Mutating a nanobody against the mRNA interferase RelE/StbE

Target, the mRNA interferase RelE/StbE from Actinomycetes: MSGWHLEITRDALKTLGKIDKPMRRRLQTAIDNLADNPRPNGVVALTSEPGYLRLRVGDYRVIYRVEDERLVVVVVDLGHRREIYDR

Starting nanobody, numbered sequentially along the chain: QVQLVESGGGLVQAGGSLRLSCAASGRTSVFEAMAWFRQAPGKEREFVAAVRSGGSTKYADSVKGRFTISRDNAKNTVFLQMNSLKPEDTAVYYCAADYVADLGTADDDYGYWGQGTQVTVSS

Here is the predicted structure of the unmutated complex.
Amino acid sequence: MSGWHLEITRDALKTLGKIDKPMRRRLQTAIDNLADNPRPNGVVALTSEPGYLRLRVGDYRVIYRVEDERLVVVVVDLGHRREIYDR
Amino acid sequence: QVQLVESGGGLVQAGGSLRLSCAASGRTSVFEAMAWFRQAPGKEREFVAAVRSGGSTKYADSVKGRFTISRDNAKNTVFLQMNSLKPEDTAVYYCAADYVADLGTADDDYGYWGQGTQVTVSS
Repeated sequence: MSGWHLEITRDALKTLGKIDKPMRRRLQTAIDNLADNPRPNGVVALTSEPGYLRLRVGDYRVIYRVEDERLVVVVVDLGHRREIYDR
Repeated sequence: QVQLVESGGGLVQAGGSLRLSCAASGRTSVFEAMAWFRQAPGKEREFVAAVRSGGSTKYADSVKGRFTISRDNAKNTVFLQMNSLKPEDTAVYYCAADYVADLGTADDDYGYWGQGTQVTVSS
């Protein structure tokens, strides 16, 4: 398995901690899987923020970037689809 | 996938010492909290100690002064130095971790768990 290192920003961690545990565990699993495959099927590139990708997990969205030169995936934001869309 | 692997368990006489280690998969983000729990035969799993990425710690009353939790954030590794061991410390010791736990003492505060390592303290 190719391996990217995973980084999660402080803001993303704070949001994750506010999400109820069942959904939080689903998000944690999906985020961990990005270290094995940073561009899974169904990921969308954000046109408004070049270099950023969006992963869907149920009603939640994870915003991240892949730093290919460093082999690092950086999760920068997450939230309910309505909150991410409004921002 | 993310896995936690404990090591350092074994058989030791009362009054002795052991050092447990637990390493996470090397490609994960740094866990905000890492912890040790233990389960003696026929008993519920109980909290032992936790440490934040910033170094803050919490201990169960039964181990304060005897056990020291520490961590190496660069390696996503947690340690438990166990001194002055007693027969009642005999248990399977489990490593636990979470990206967002704030030194929680409940099982469901941690999303990642190891398989456990046996510690047996003989009198």

Nothing was measured: all structures and effects on binding below came from computational prediction.

The R52->L variant was predicted to bind tighter than the starting design. Position 52, in CDR2, made no steady contact with the target as either arginine or leucine. Elsewhere, V100 in CDR3 lost its packing against target L13 and R24, so the contacts did not explain the gain. This variant became the incumbent.

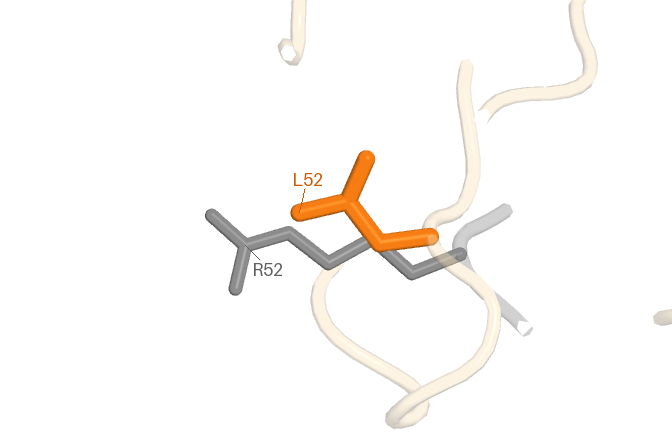
R52->L, with no target residue near enough to draw, in the close-up colours of gray for the old side chain, orange for the new and blue for the target. The close-ups each come from a single predicted structure, whose polar contacts are dashed; only those that persist from model to model count as bonds in the text.

Introduced together, R27->M and D109->W gave a severely compromised predicted affinity. R27 in CDR1 had rested against target G3, W4 and H5, with a backbone-to-backbone hydrogen bond to L6. D109 in CDR3 had formed a salt bridge with target K21. Methionine lacks the polar tip of arginine, and tryptophan puts a bulky neutral ring in place of a small acid. The variant could not be placed reliably on the target, leaving the blame unassigned, and both mutations were dropped.

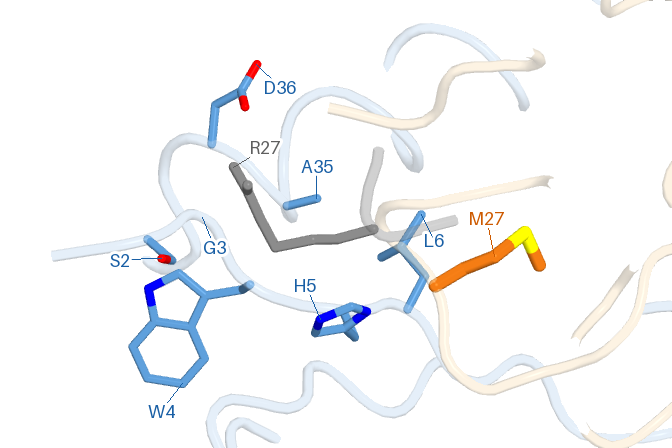
R27->M beside target S2 through L6, A35 and D36.

With Y99->F, Y110->F and Y112->L, all in CDR3, modelled engagement with the target faded sharply. Y99 had lain against target I8, Q28 and D32, and Y112 against Q28 and D32, each hydrogen bonding to D32. Y110 had only grazed target R25. The replacements had no hydroxyl to offer the target's aspartate, a plausible cause, but no dependable complex emerged to confirm it. The incumbent stayed.

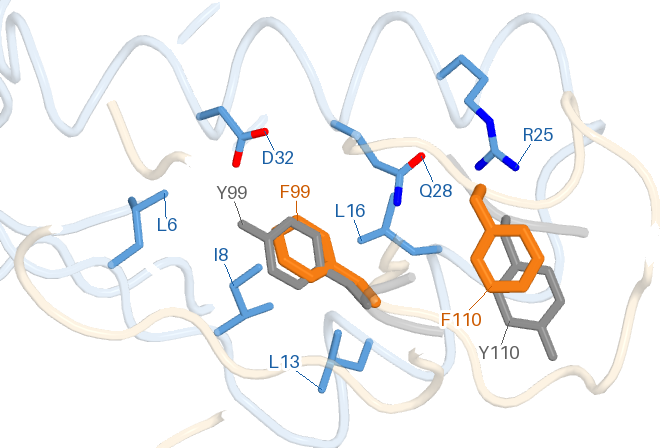
Y99->F and Y110->F with target L6, I8, L13, L16, R25, Q28 and D32.

The computed consequence of D108->R was greatly weakened binding. D108 in CDR3 had nestled against target K21 and formed a salt bridge with it, while its backbone hydrogen bonded to target R25. Arginine kept the backbone bond but put a positive charge next to the lysine. Since this mutation came alone, the switch from attraction to repulsion was the likely cause, and aspartate was retained.

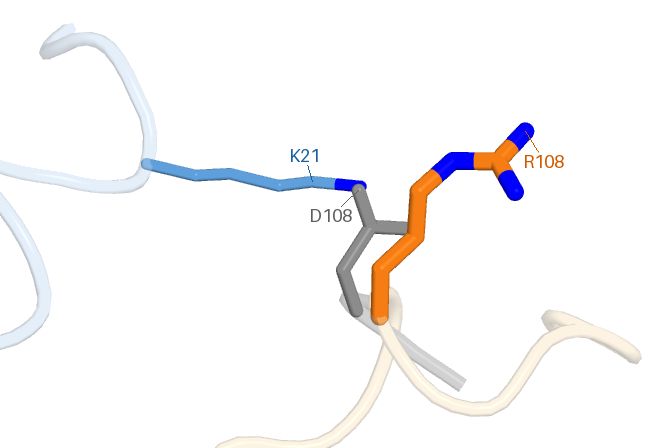
D108->R next to target K21.

Against the incumbent, the A33->H variant was predicted to bind far more weakly. Neither residue at this CDR1 position held a steady contact with the target, so the interface offered no direct explanation. A bulky ring in place of a methyl group may have crowded the nanobody's own loops. The mutation was discarded.

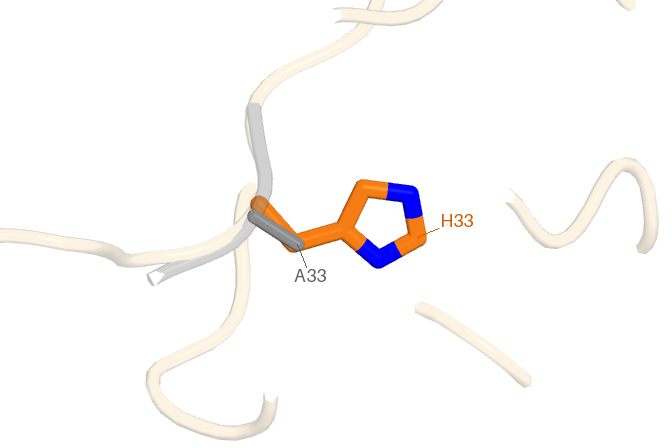
A33->H, with no target residue close enough to appear.

Combining E32->P, K58->Y and D98->E left predicted affinity badly compromised. Binder position 32 in CDR1 brushed target L13 before and after, and position 58 in CDR2 stayed out of steady contact. In CDR3, E98 kept the salt bridge to target R25 and the hydrogen bond to Q28 that D98 had made. Binder Y99 gained packing with target L13 and L16, V100 exchanged target L16 for R24, and R27 lost its packing with target H5. These shifts did not account for so large a fall. Proline may have strained CDR1, or the longer acid may have fitted less well, but neither was tested alone. None of the three was kept.

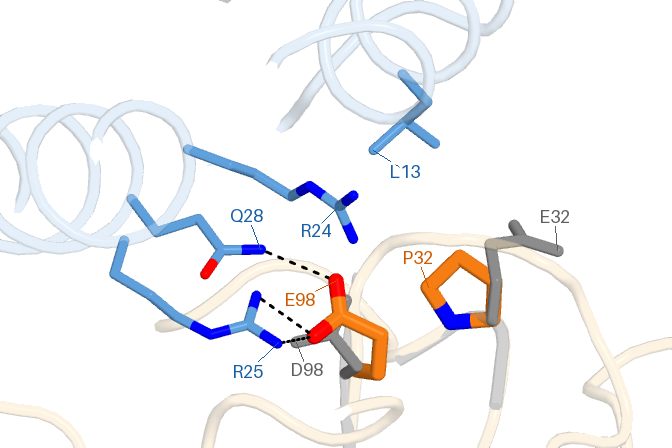
D98->E and E32->P with target L13, R24, R25 and Q28.

The variant carrying T28->K and Y110->L likely engaged the target much less well, according to the model. Both original residues had been peripheral, with T28 in CDR1 skimming target L6 and Y110 skimming target R25. The prediction settled on no trustworthy arrangement for the pair of proteins. Losing such light contacts hardly explained that, so a change in loop shape was a possibility. The incumbent was unchanged.

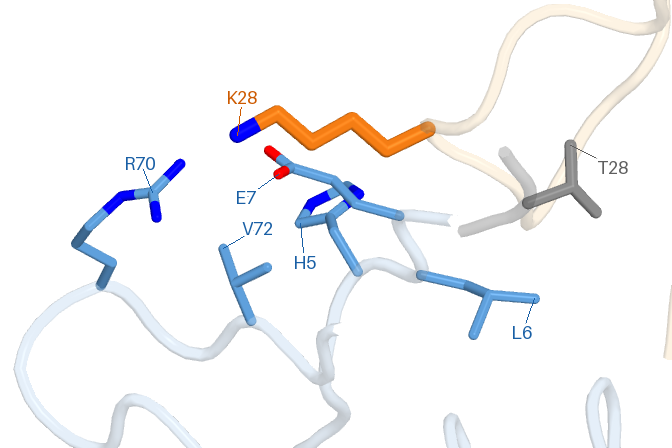
T28->K, laid onto the earlier design's pose, near target H5, L6, E7, R70 and V72.

The predicted consequence of S29->A, A33->T and D102->R was strengthened binding. S29 in CDR1 had sat against L6 and I8 on a strand of the target, with a backbone hydrogen bond to L6. Alanine kept the packing without that bond, and its methyl group may have suited these greasy neighbours better than a hydroxyl. T33 made no steady contact, so position 33 could evidently accommodate threonine here, where histidine had fared poorly. In CDR3, position 102 went from no steady contact to placing a positive charge near target R24, normally a liability. Binder R27 also lost its packing with target H5. No single mutation could be credited, and all three passed into the new incumbent.

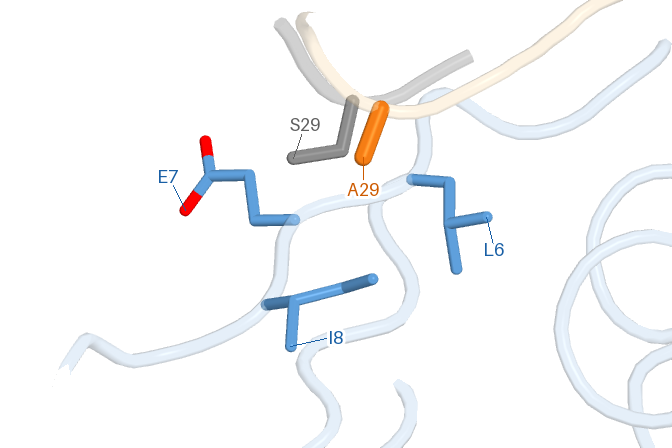
S29->A beside target L6, E7 and I8.

Compared with that incumbent, the variant with D98->T, R102->N and Y112->R was expected to bind much more weakly. Threonine removed the charge that paired with target R25, at a position that had also hydrogen bonded to Q28. Arginine at 112 removed the ring that lay over target Q28 and D32. Asparagine at 102 took away the like charge near target R24, but any benefit was not apparent. The binding mode was too uncertain to read new contacts, and the set was rejected.

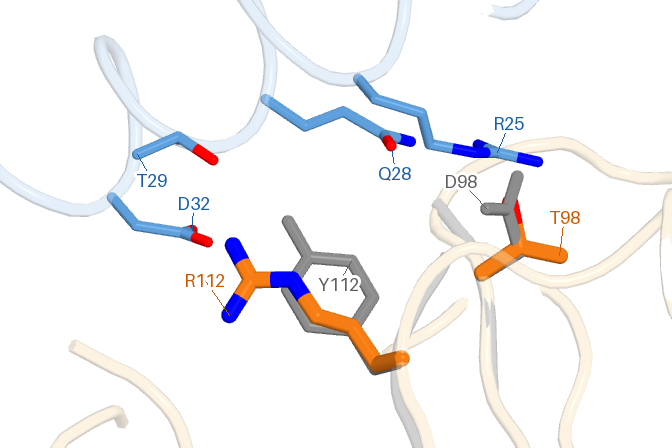
Y112->R and D98->T, overlaid on the earlier design's pose, with target R25, Q28, T29 and D32.

Introduced alone, D109->E gave a predicted affinity that was roughly conserved. The longer acid gave up the salt bridge to target K21 and made only glancing contact with R25. That bridge therefore seemed dispensable, perhaps because binder D108 was also there to pair with the lysine. With no clear gain, D109 stayed.

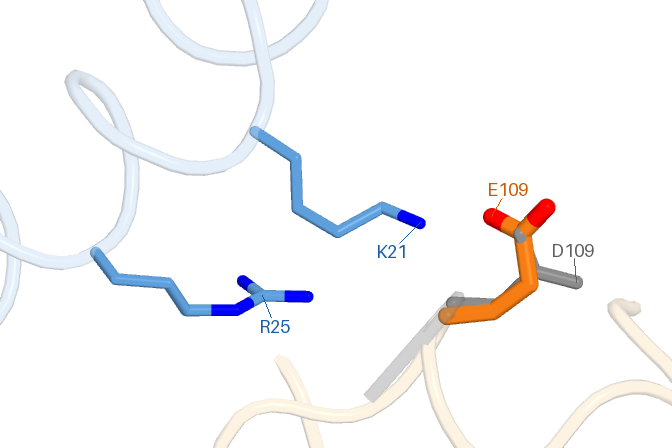
D109->E near target K21 and R25.

With E32->Q and S53->V, computed engagement with the target intensified. Binder position 32 leaned on target L13 both before and after, and a neutral amide may be easier to hold against leucine than a charged carboxylate. Position 53 in CDR2 had no steady contact in either form. Binder Y99 gained packing with target L13 and L16, and V100 with target R24. This may have helped, although the same gains had appeared in the much poorer variant containing E32->P. The two mutations were not separated, and both joined the incumbent.

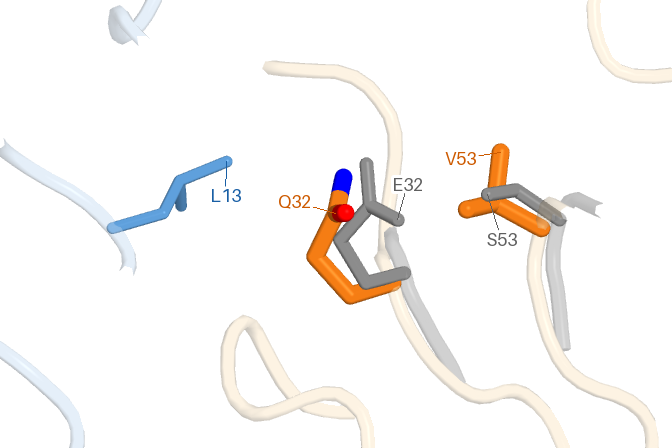
E32->Q and S53->V with target L13.

Together, T28->S and A29->M greatly weakened modelled binding. Serine at 28 still grazed target L6 but lost threonine's slight contact with target D32. Methionine at 29 kept target L6 and I8 and reached further, to I31. Binder R27 regained packing with target H5, while Y99 lost target L13. The larger side chain may have wedged the surfaces apart, but T28 had also been replaced in an earlier poor variant and could have mattered too. Neither mutation was carried forward.

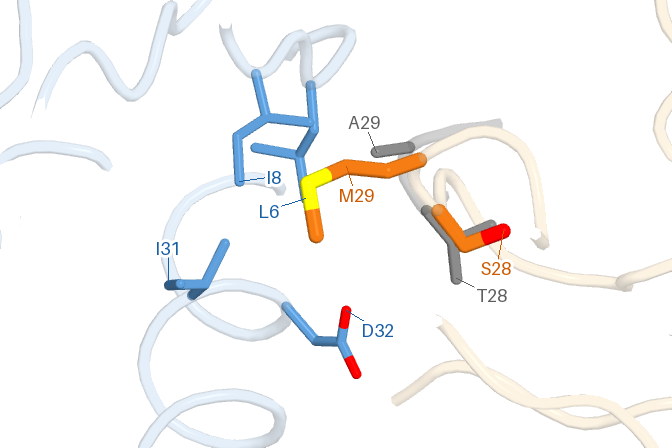
A29->M and T28->S with target L6, I8, I31 and D32.

The variant with D98->Y and Y112->F was predicted to bind more weakly than the incumbent. Y98 lost the salt bridge to target R25 and the hydrogen bond to Q28, and only brushed R24 and Q28. F112 still covered target Q28 and D32 but could not hydrogen bond to the aspartate. Binder Y99 also lost packing with target L16 and D32. New backbone hydrogen bonds from framework Q1 and V2 to target D36 and D32, respectively, and renewed packing of binder R27 with target H5 apparently did not compensate. The lost polar pairings were a reasonable explanation, though their shares were unknown. The incumbent stood.

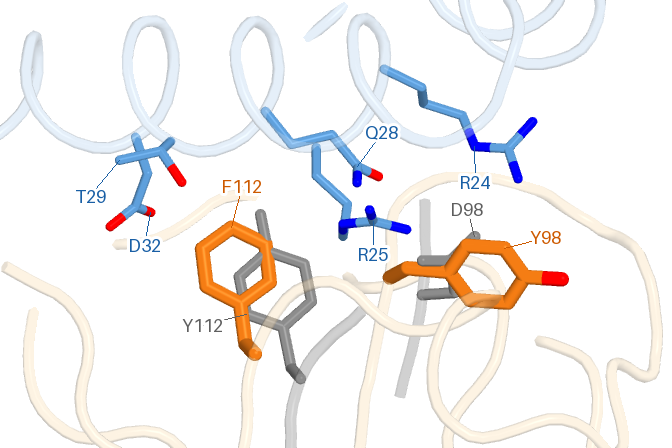
Y112->F and D98->Y with target R24, R25, Q28, T29 and D32.

On its own, Y99->L compromised predicted affinity. Tyrosine had spanned target I8, L13, L16, Q28 and D32 and hydrogen bonded to D32, whereas leucine reached only L16 and Q28. Binder T28 picked up a hydrogen bond to target D32, and R27 lost one to target H5. The site seemed to need both the breadth of the ring and a polar tip, consistent with the earlier poor variant containing Y99->F. Tyrosine was retained.

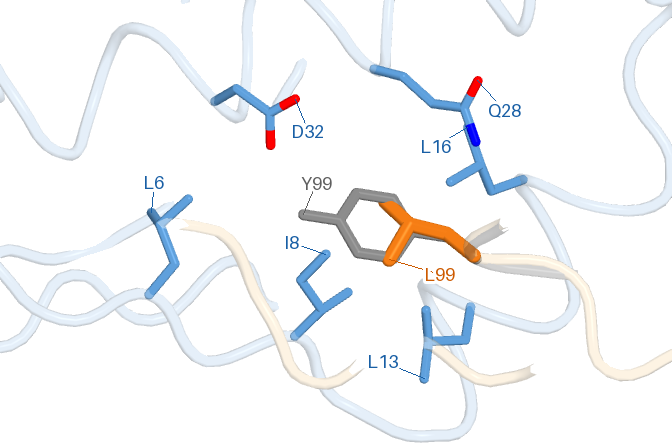
Y99->L among target L6, I8, L13, L16, Q28 and D32.

The engagement of the variant with R102->K and D107->A likely remained steady in the model. K102 no longer sat close to target R24, and position 107 in CDR3 made no steady contact as aspartate or alanine. Relieving the like-charge approach brought no evident benefit, suggesting that it had cost little. The incumbent kept R102 and D107.

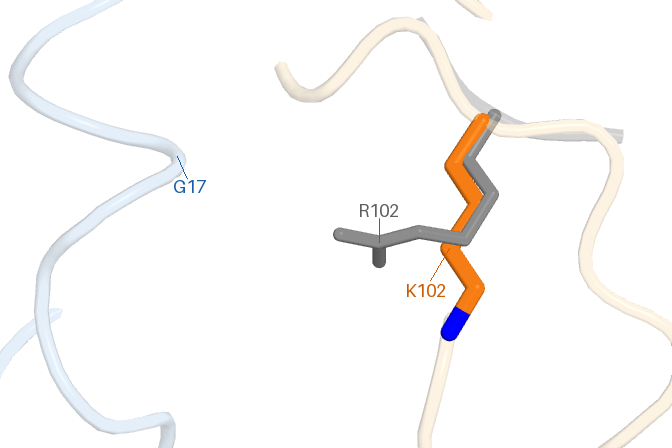
R102->K near target G17.

The computed consequence of Y110->V was weakened binding. Valine, like tyrosine, made only faint contact with target R25, but the surroundings shifted. Binder D109 gained packing with target K21, a salt bridge to R24 and a backbone hydrogen bond to R25. Meanwhile binder Y99 lost packing with target L13 and D32, and V100 with target R24. Y110 may thus have supported the shape of CDR3, which would fit the poor variants carrying phenylalanine or leucine there. The mutation was not kept.

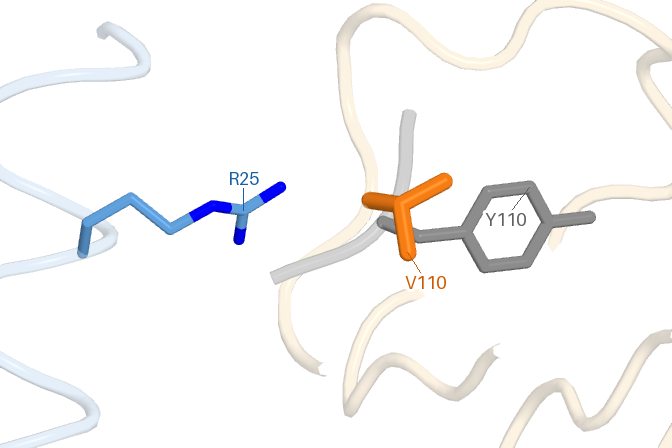
Y110->V beside target R25.

The best design overall carried S29->A, E32->Q, A33->T, R52->L, S53->V and D102->R. It had a confidently modelled interface and was predicted to bind far better than the starting nanobody.

Final sequence: QVQLVESGGGLVQAGGSLRLSCAASGRTAVFQTMAWFRQAPGKEREFVAAVLVGGSTKYADSVKGRFTISRDNAKNTVFLQMNSLKPEDTAVYYCAADYVARLGTADDDYGYWGQGTQVTVSS

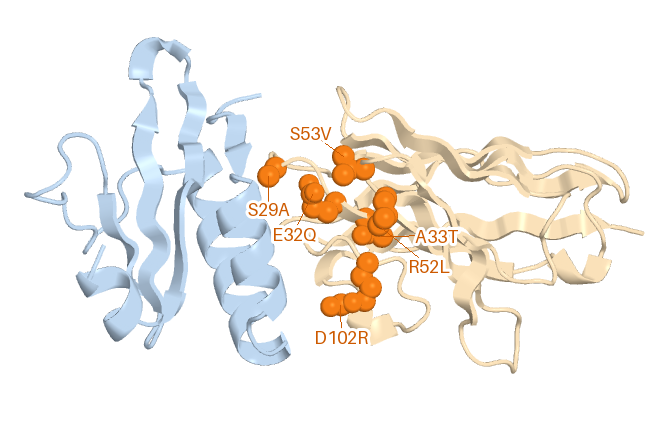
The final complex, with the target in pale blue, the binder in pale orange and the side chains that differ from the start as orange spheres.

Against this target, the predictions favored a binder that covers the hydrophobic patch of L6, I8, L13 and L16 and meets the neighbouring charges with complementary groups. The firmest preferences, from single mutations, were tyrosine at binder position 99 to span the patch and bond to target D32, aspartate at 108 facing target K21, and tyrosine at 110, probably as loop support. Combined mutations pointed less firmly to aspartate at 98 for target R25 and Q28, tyrosine at 112 for target Q28 and D32, and arginine at 27 along the target's N-terminal segment. They also favored a small residue at 29, a neutral amide at 32 and keeping T28. Binder V100, against target G17 and R24, was never varied. Position 109 tolerated either acid and 102 either lysine or arginine. The predictions argued against a positive charge at 108, a smaller aliphatic residue at 99 or 110, histidine at 33 and, more tentatively, a long side chain at 29 or the loss of the hydroxyls facing target D32. Positions 33 and 52 changed predicted binding without any steady target contact, so residues behind the interface deserve attention as well.